The target is cyclic pyranopterin monophosphate synthase from Bacillota.

Target sequence: MDLTHFDNNGNAIMVDVTNKEVTERTAMAKGRIKVNKDVFDAIKNMTSKKGDVLGVARVAGIMATKRTSELIPMCHVLMITKSSIDFELFEERFEVEATCTVKVNGKTGVEMEALTGVSVALLTIYDMCKAMDKNMEINKIYLHKKTGGKSGDIENSR

Starting binder sequence: SKLRKNGAFFRYIERILTQEPELFSPDTVRKLQAVVDDIKANTDDVGIVPVEYVDEMIDLLESDPQ

Here is the predicted structure of the unmutated complex.
Amino acid sequence: MDLTHFDNNGNAIMVDVTNKEVTERTAMAKGRIKVNKDVFDAIKNMTSKKGDVLGVARVAGIMATKRTSELIPMCHVLMITKSSIDFELFEERFEVEATCTVKVNGKTGVEMEALTGVSVALLTIYDMCKAMDKNMEINKIYLHKKTGGKSGDIENSR
Amino acid sequence: SKLRKNGAFFRYIERILTQEPELFSPDTVRKLQAVVDDIKANTDDVGIVPVEYVDEMIDLLESDPQ
């Protein structure tokens, strides 16, 4: 299988979707941020002076899904029908997991939108908490699930 | 109703509505503005509001068709 973002002369191109069917397509991406105990407790108890860190990160992630074509040069502009961010807290490791779910009725998938949304949500947590923790690490950003495309459904766990 | 600290969240919503409303559908913008106006009219401290307002704003953002 050849790379889909290059023509026969090796020039970068967007994938041609002229003949693809419009279907309902969904993608779900996940990622984590590892923080120190003080940041974790502030997020868990909503005690940060900056207010609801997760609420702000949720909105930032949603916004990023709508701007993905501005950031990822070979992605199509899409009319997203649903975009959501959810969080799960892992106290034993002081980790916050973000999950971004994106839906479209369209001719191409929303994997990059989901990955971008989760990434920006985690970057927003990083930015809001960086005064309290100098050693935070964002990791394990991956596509968890996609449905509705020609190549079939996938589901991964990490 | 339970109250929720949302000062940073609220300011971010206001900023979006004033500076970048075109990222959402006109219907979503109108509904979000109505929630913001209702919060200002009916709460003493916009940084601490009933959770139902926060949930409504999140639902509007997540379900925007644009």

Every structure and outcome described here comes from computational prediction, and none has been measured.

The first step, Phe9Tyr in the binder's first helix, scores below the starting design, which remains the running best. Phe9 rests against target Gly55 and Val59, whereas the tyrosine variant cannot be placed on the target with confidence. A glycine leaves room for a flat ring to lie close to a helix, and the added hydroxyl may be costly to bury on such a nonpolar surface.

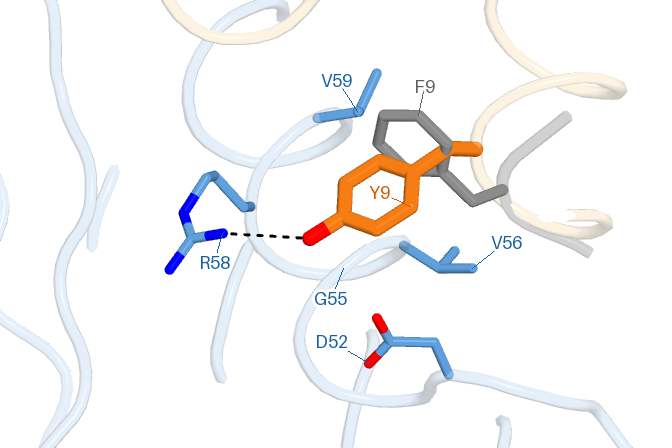
Phe9Tyr beside target Gly55 and Val59, with the old side chain in gray, the new one in orange and target residues in blue. Each close-up shows one of several predicted models, with close polar atoms joined by dashes; the text counts only contacts that most of the models share.

Glu62Asp, in the binder's third helix, is predicted to be harmful and is dropped. Glu62 makes a backbone-to-backbone hydrogen bond with target Ser83 and lies against Ser84, close to the like charge of Asp86. Aspartate keeps the charge but is shorter and less suited to a helix, which could disturb the backbone pairing. The variant has no reliable binding geometry in which to check this.

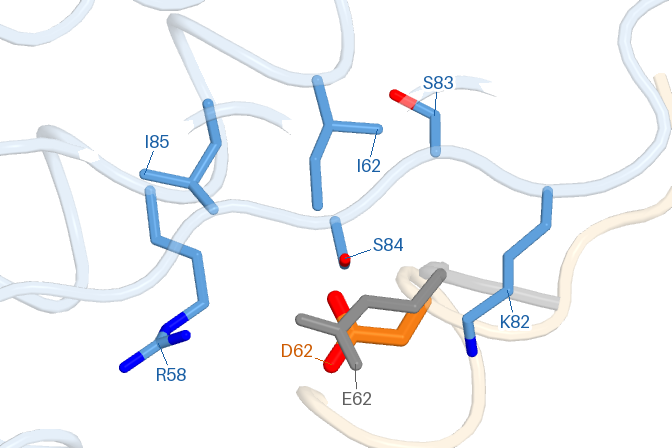
Glu62Asp with target Lys82, Ser83, Ser84 and Ile85.

Ala8Leu scores about level with the running best, so alanine stays. In the binder's first helix, Ala8 only grazes target Val56 and Met128. Leucine reaches Asp52 as well, but just as lightly, so its extra nonpolar surface probably remains too exposed to contribute.

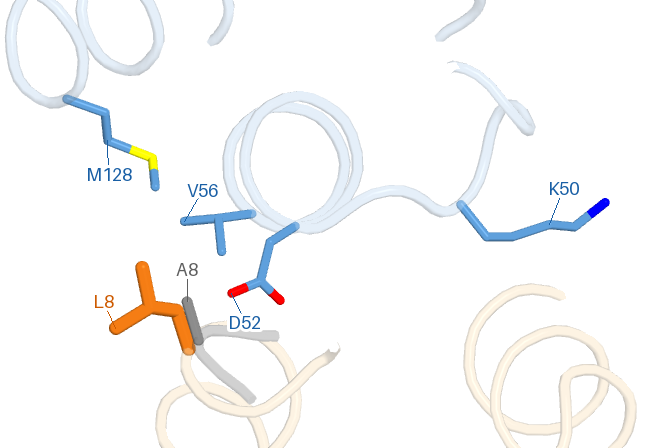
Ala8Leu with target Asp52, Val56 and Met128.

The next step, Glu62Val, scores far below the running best. The prediction no longer settles on a placement for the binder, leaving the fate of the contacts with target Ser83 and Ser84 unknown. Valine removes the charge and branches next to the backbone, a shape that helices disfavor. Any relief from repulsion by target Asp86 appears to be outweighed.

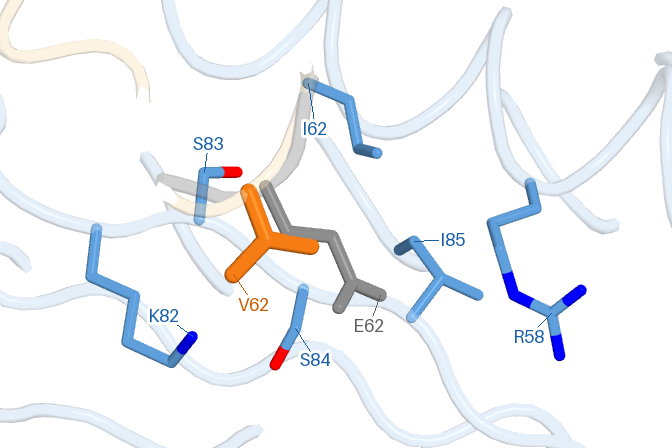
Glu62Val laid onto the earlier design's pose, with target Ser83 and Ser84.

Val49Ile is predicted to be helpful and gives a new running best. The position lies in the binder's second strand, and neither side chain keeps a consistent contact with the target, so the interface does not explain the gain. The extra methylene may improve packing within the binder itself.

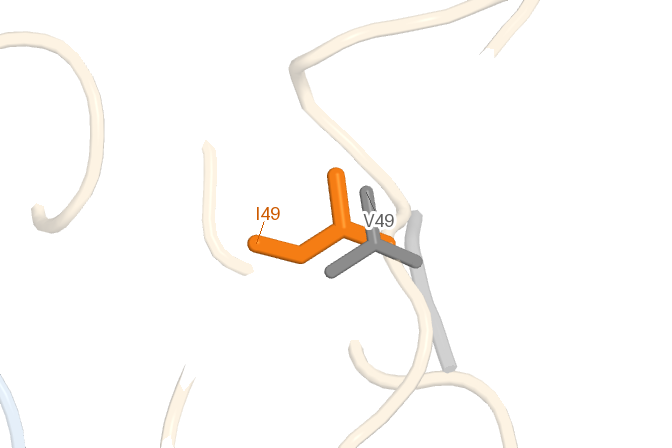
Val49Ile, with no target residue near enough to be drawn.

Phe24Asp, made on that background, is predicted to be very harmful. From a binder loop, Phe24 leans on target Met63 and Lys66, while the aspartate variant yields no dependable model of the complex. An acid might seem a natural partner for lysine, but the result suggests that this site needs a broad nonpolar face against the methionine and the hydrocarbon part of the lysine.

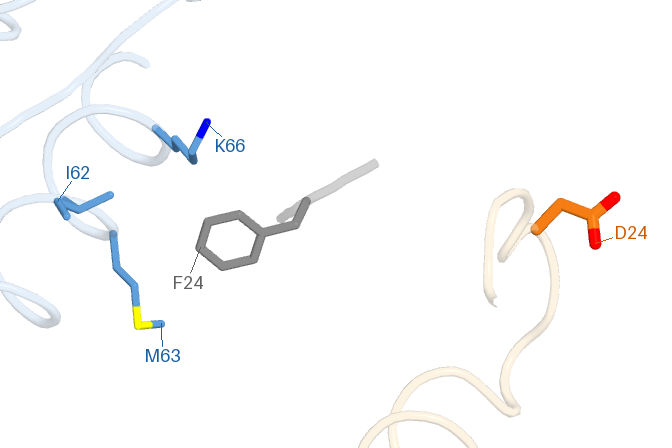
Phe24Asp laid onto the earlier design's pose, with target Ile62, Met63 and Lys66.

Arg4Val scores above the running best and is carried forward with Val49Ile. Arg4, in the binder's first strand, lies against target Met46, whereas valine only brushes Lys50 and Gly51. Such light contact does little to account for the improvement. Valine's preference for strands may steady the binder, and removing a positive charge near target Lys50 could also help.

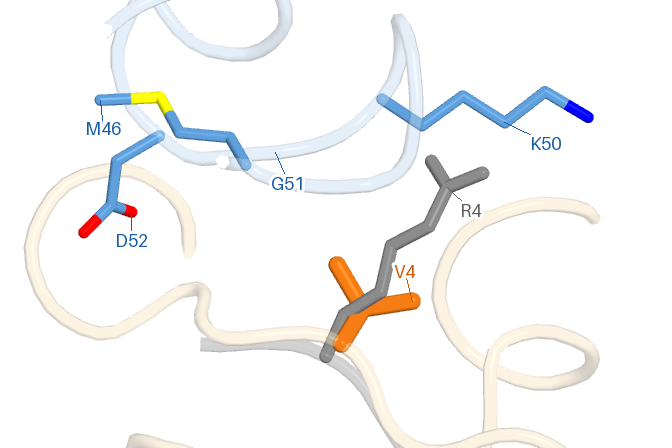
Arg4Val with target Met46, Lys50, Gly51 and Asp52.

With Glu62Tyr, the design scores far below the running best. Binder Glu62 here fits against target Ser83 and Ser84 and retains its backbone hydrogen bond to Ser83, but with tyrosine the binding arrangement is uncertain. The ring may be too bulky for the backbones to approach closely. Taken with the aspartate and valine variants, this suggests a preference for a long, flexible, polar side chain, even though the hydrogen bond uses only main-chain atoms.

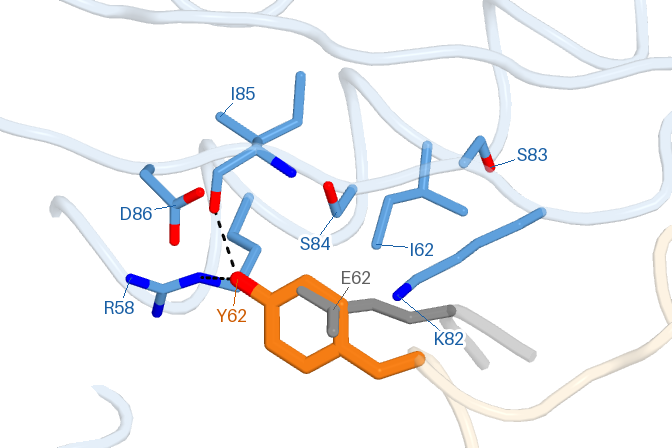
Glu62Tyr with target Ser83, Ser84, Ile85 and Asp86.

Leu61His, in the binder's third helix, is predicted to be strongly harmful. Leu61 makes a hydrophobic contact with target Val59, and the histidine variant has no trustworthy position on the target. A likely reason is that the ring nitrogens of histidine need hydrogen-bond partners, which a valine side chain cannot supply.

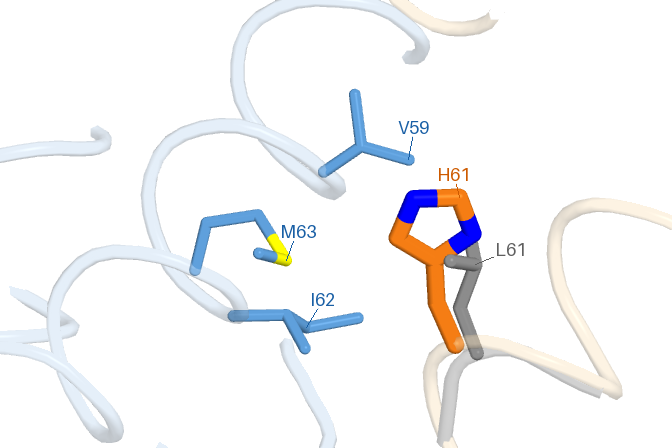
Leu61His with target Val59, Ile62 and Met63.

Ala8Pro scores below the running best and is not kept. In the current design, binder Ala8 touches target Asp52 and hydrogen-bonds to it through the backbone. Proline keeps the contact but loses the bond. This fits its chemistry: free backbone NH groups at the start of a helix are good partners for an aspartate, and proline has no such hydrogen to donate. Leucine, which does have one, is tolerated in the earlier background.

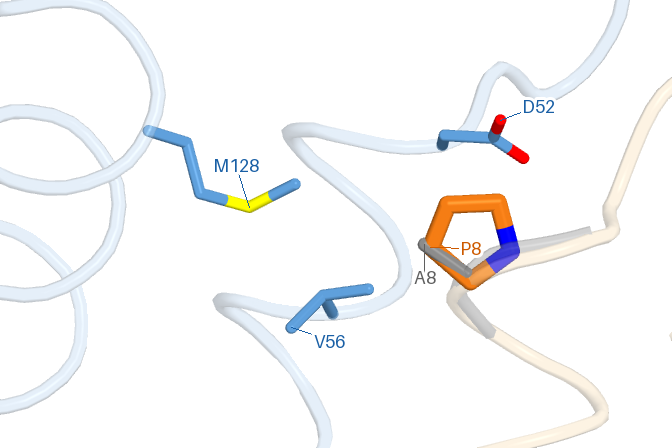
Ala8Pro with target Asp52, Val56 and Met128.

Tyr12Leu is predicted to be helpful and joins Arg4Val/Val49Ile in the running best. From the binder's first helix, Tyr12 spreads over target Val56, Val59, Ala60 and Met63. Leucine touches only Val56 and Val59, while elsewhere binder Leu23 gains a contact with target Lys66. A smaller, wholly nonpolar side chain may fit the valines better and let the binder's loop settle closer, so a wider footprint need not be the better one.

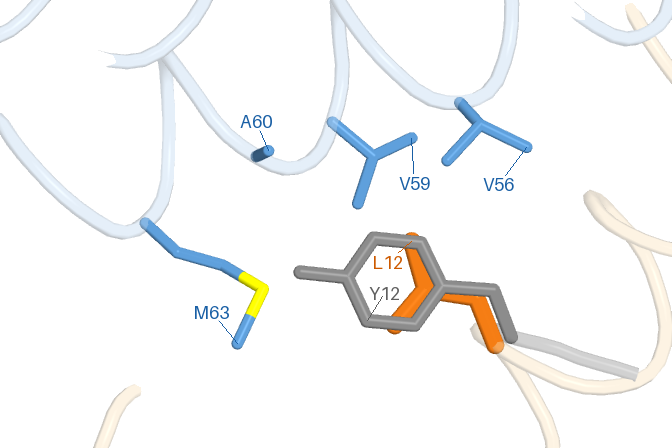
Tyr12Leu with target Val56, Val59, Ala60 and Met63.

The following step, Ile58Tyr, scores below the updated running best. Ile58, in the binder's third helix, contacts target Lys50 and Arg58, whose long side chains offer nonpolar surface beneath their charged tips. Tyrosine keeps only Arg58, and binder Asp55 also stops packing against Lys50. The larger ring plausibly upsets the fit of the lysine along this helix.

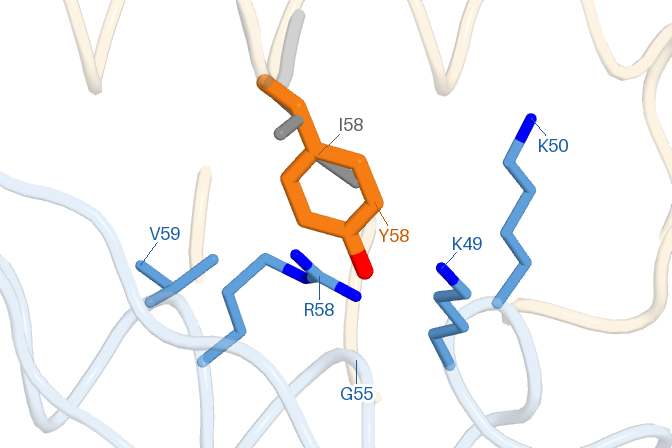
Ile58Tyr with target Lys50, Gly55 and Arg58.

Leu61His, now made on the design carrying Leu12, scores far below the running best. This time the contacts can be read: histidine still meets target Val59, as leucine does, and also reaches Ile62, while binder Phe24 loses its own contact with that isoleucine. A polar ring thus seems to intrude on a hydrophobic patch at the expense of a better-suited partner.

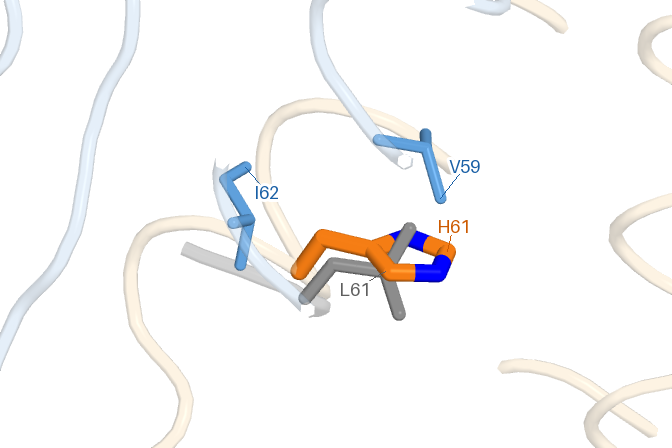
Leu61His with target Val59 and Ile62.

Leu23Lys is predicted to be harmful, and leucine is retained. In its binder loop, Leu23 sits against target Met63, Lys66 and Arg67. Lysine forms a salt bridge with target Glu70, but of the earlier partners it keeps only Arg67, which has the same charge. Binder Phe24 also loses target Ile62, and binder Gln66 loses its backbone hydrogen bond with target Ile80. The new ion pair apparently cannot pay for the repulsion and the lost contacts.

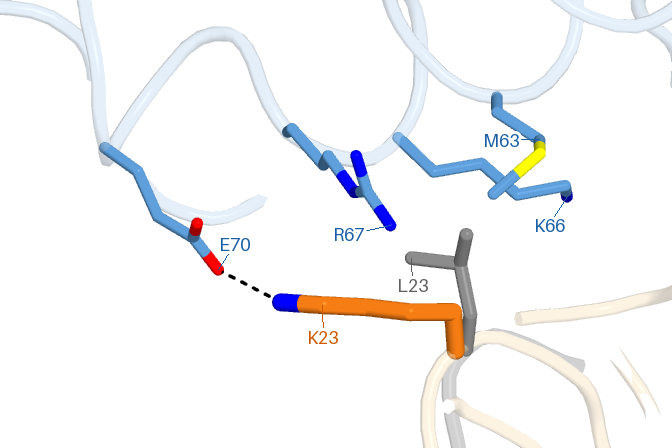
Leu23Lys with target Met63, Lys66, Arg67 and Glu70.

Phe9Tyr, repeated in the Arg4Val/Tyr12Leu/Val49Ile background, scores below the running best. Tyrosine still covers target Gly55 and Val59, but the backbone hydrogen bond from binder Phe9 to target Asp52 is gone, and binder Leu61 no longer meets Val59. Binder Gln66 picks up a contact with target Met79. Making room for the hydroxyl may shift the binder enough to disturb interactions well beyond the edited side chain.

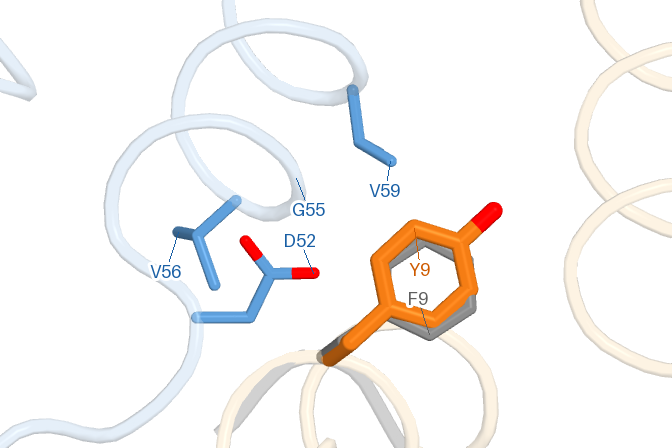
Phe9Tyr with target Asp52, Gly55, Val56 and Val59.

Glu20Trp is predicted to be harmless but brings no clear gain, leaving the running best unchanged. Glu20, in a binder loop, forms a salt bridge with target Arg67. Tryptophan gives this up and lies against target Met63 instead, so the hydrophobic contact seems roughly to offset the lost charge pair.

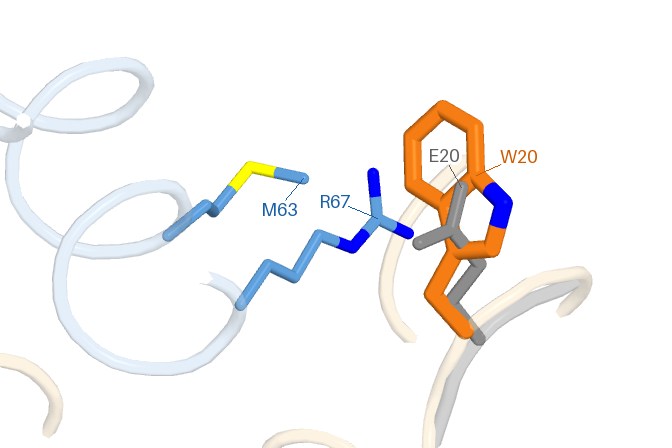
Glu20Trp with target Met63 and Arg67.

The best design overall is Arg4Val/Tyr12Leu/Val49Ile, which scores far above the start and has a confidently predicted interface.

Its sequence: SKLVKNGAFFRLIERILTQEPELFSPDTVRKLQAVVDDIKANTDDVGIIPVEYVDEMIDLLESDPQ

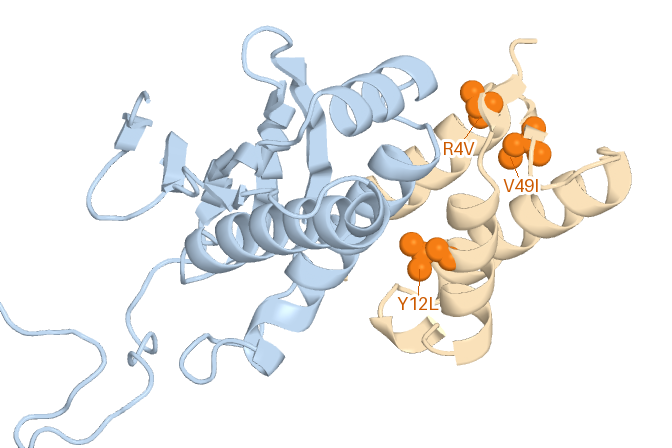
The whole final complex, with the target in pale blue, the binder in pale orange and the side chains that differ from the start as orange spheres.

The predictions favor a binder that covers the target helix bearing Gly55, Val56, Val59, Ile62 and Met63 with well-fitted nonpolar side chains. On the binder, this means phenylalanine at 9 and 24, leucine at 12, 23 and 61, and isoleucine at 58, the last lying against target Lys50 and Arg58. Binder Ile16 also touches target Met63, although no step tests it. Valine at binder position 4 and isoleucine at 49 are favored despite little or no target contact, perhaps because they support the fold.

Polar interactions surround this core in the model. The backbone of binder Gly7, Ala8 and Phe9 bonds to target Asp52, and binder Glu62 and Gln66 pair with the backbones of target Ser83 and Ile80, respectively. Binder Glu20, Asp55 and Asp64 form salt bridges with target Arg67, Lys50 and Lys66, in that order. Glutamate is preferred at binder position 62 over every alternative tried, whereas position 20 accepts tryptophan and position 8 accepts leucine.

The predictions disfavor polar or charged replacements at binder positions 23, 24 and 61, tyrosine at 9 and 58, and proline at 8. They favor keeping the hydrophobic fit and the backbone hydrogen bonds intact over giving them up for a new contact at the edge.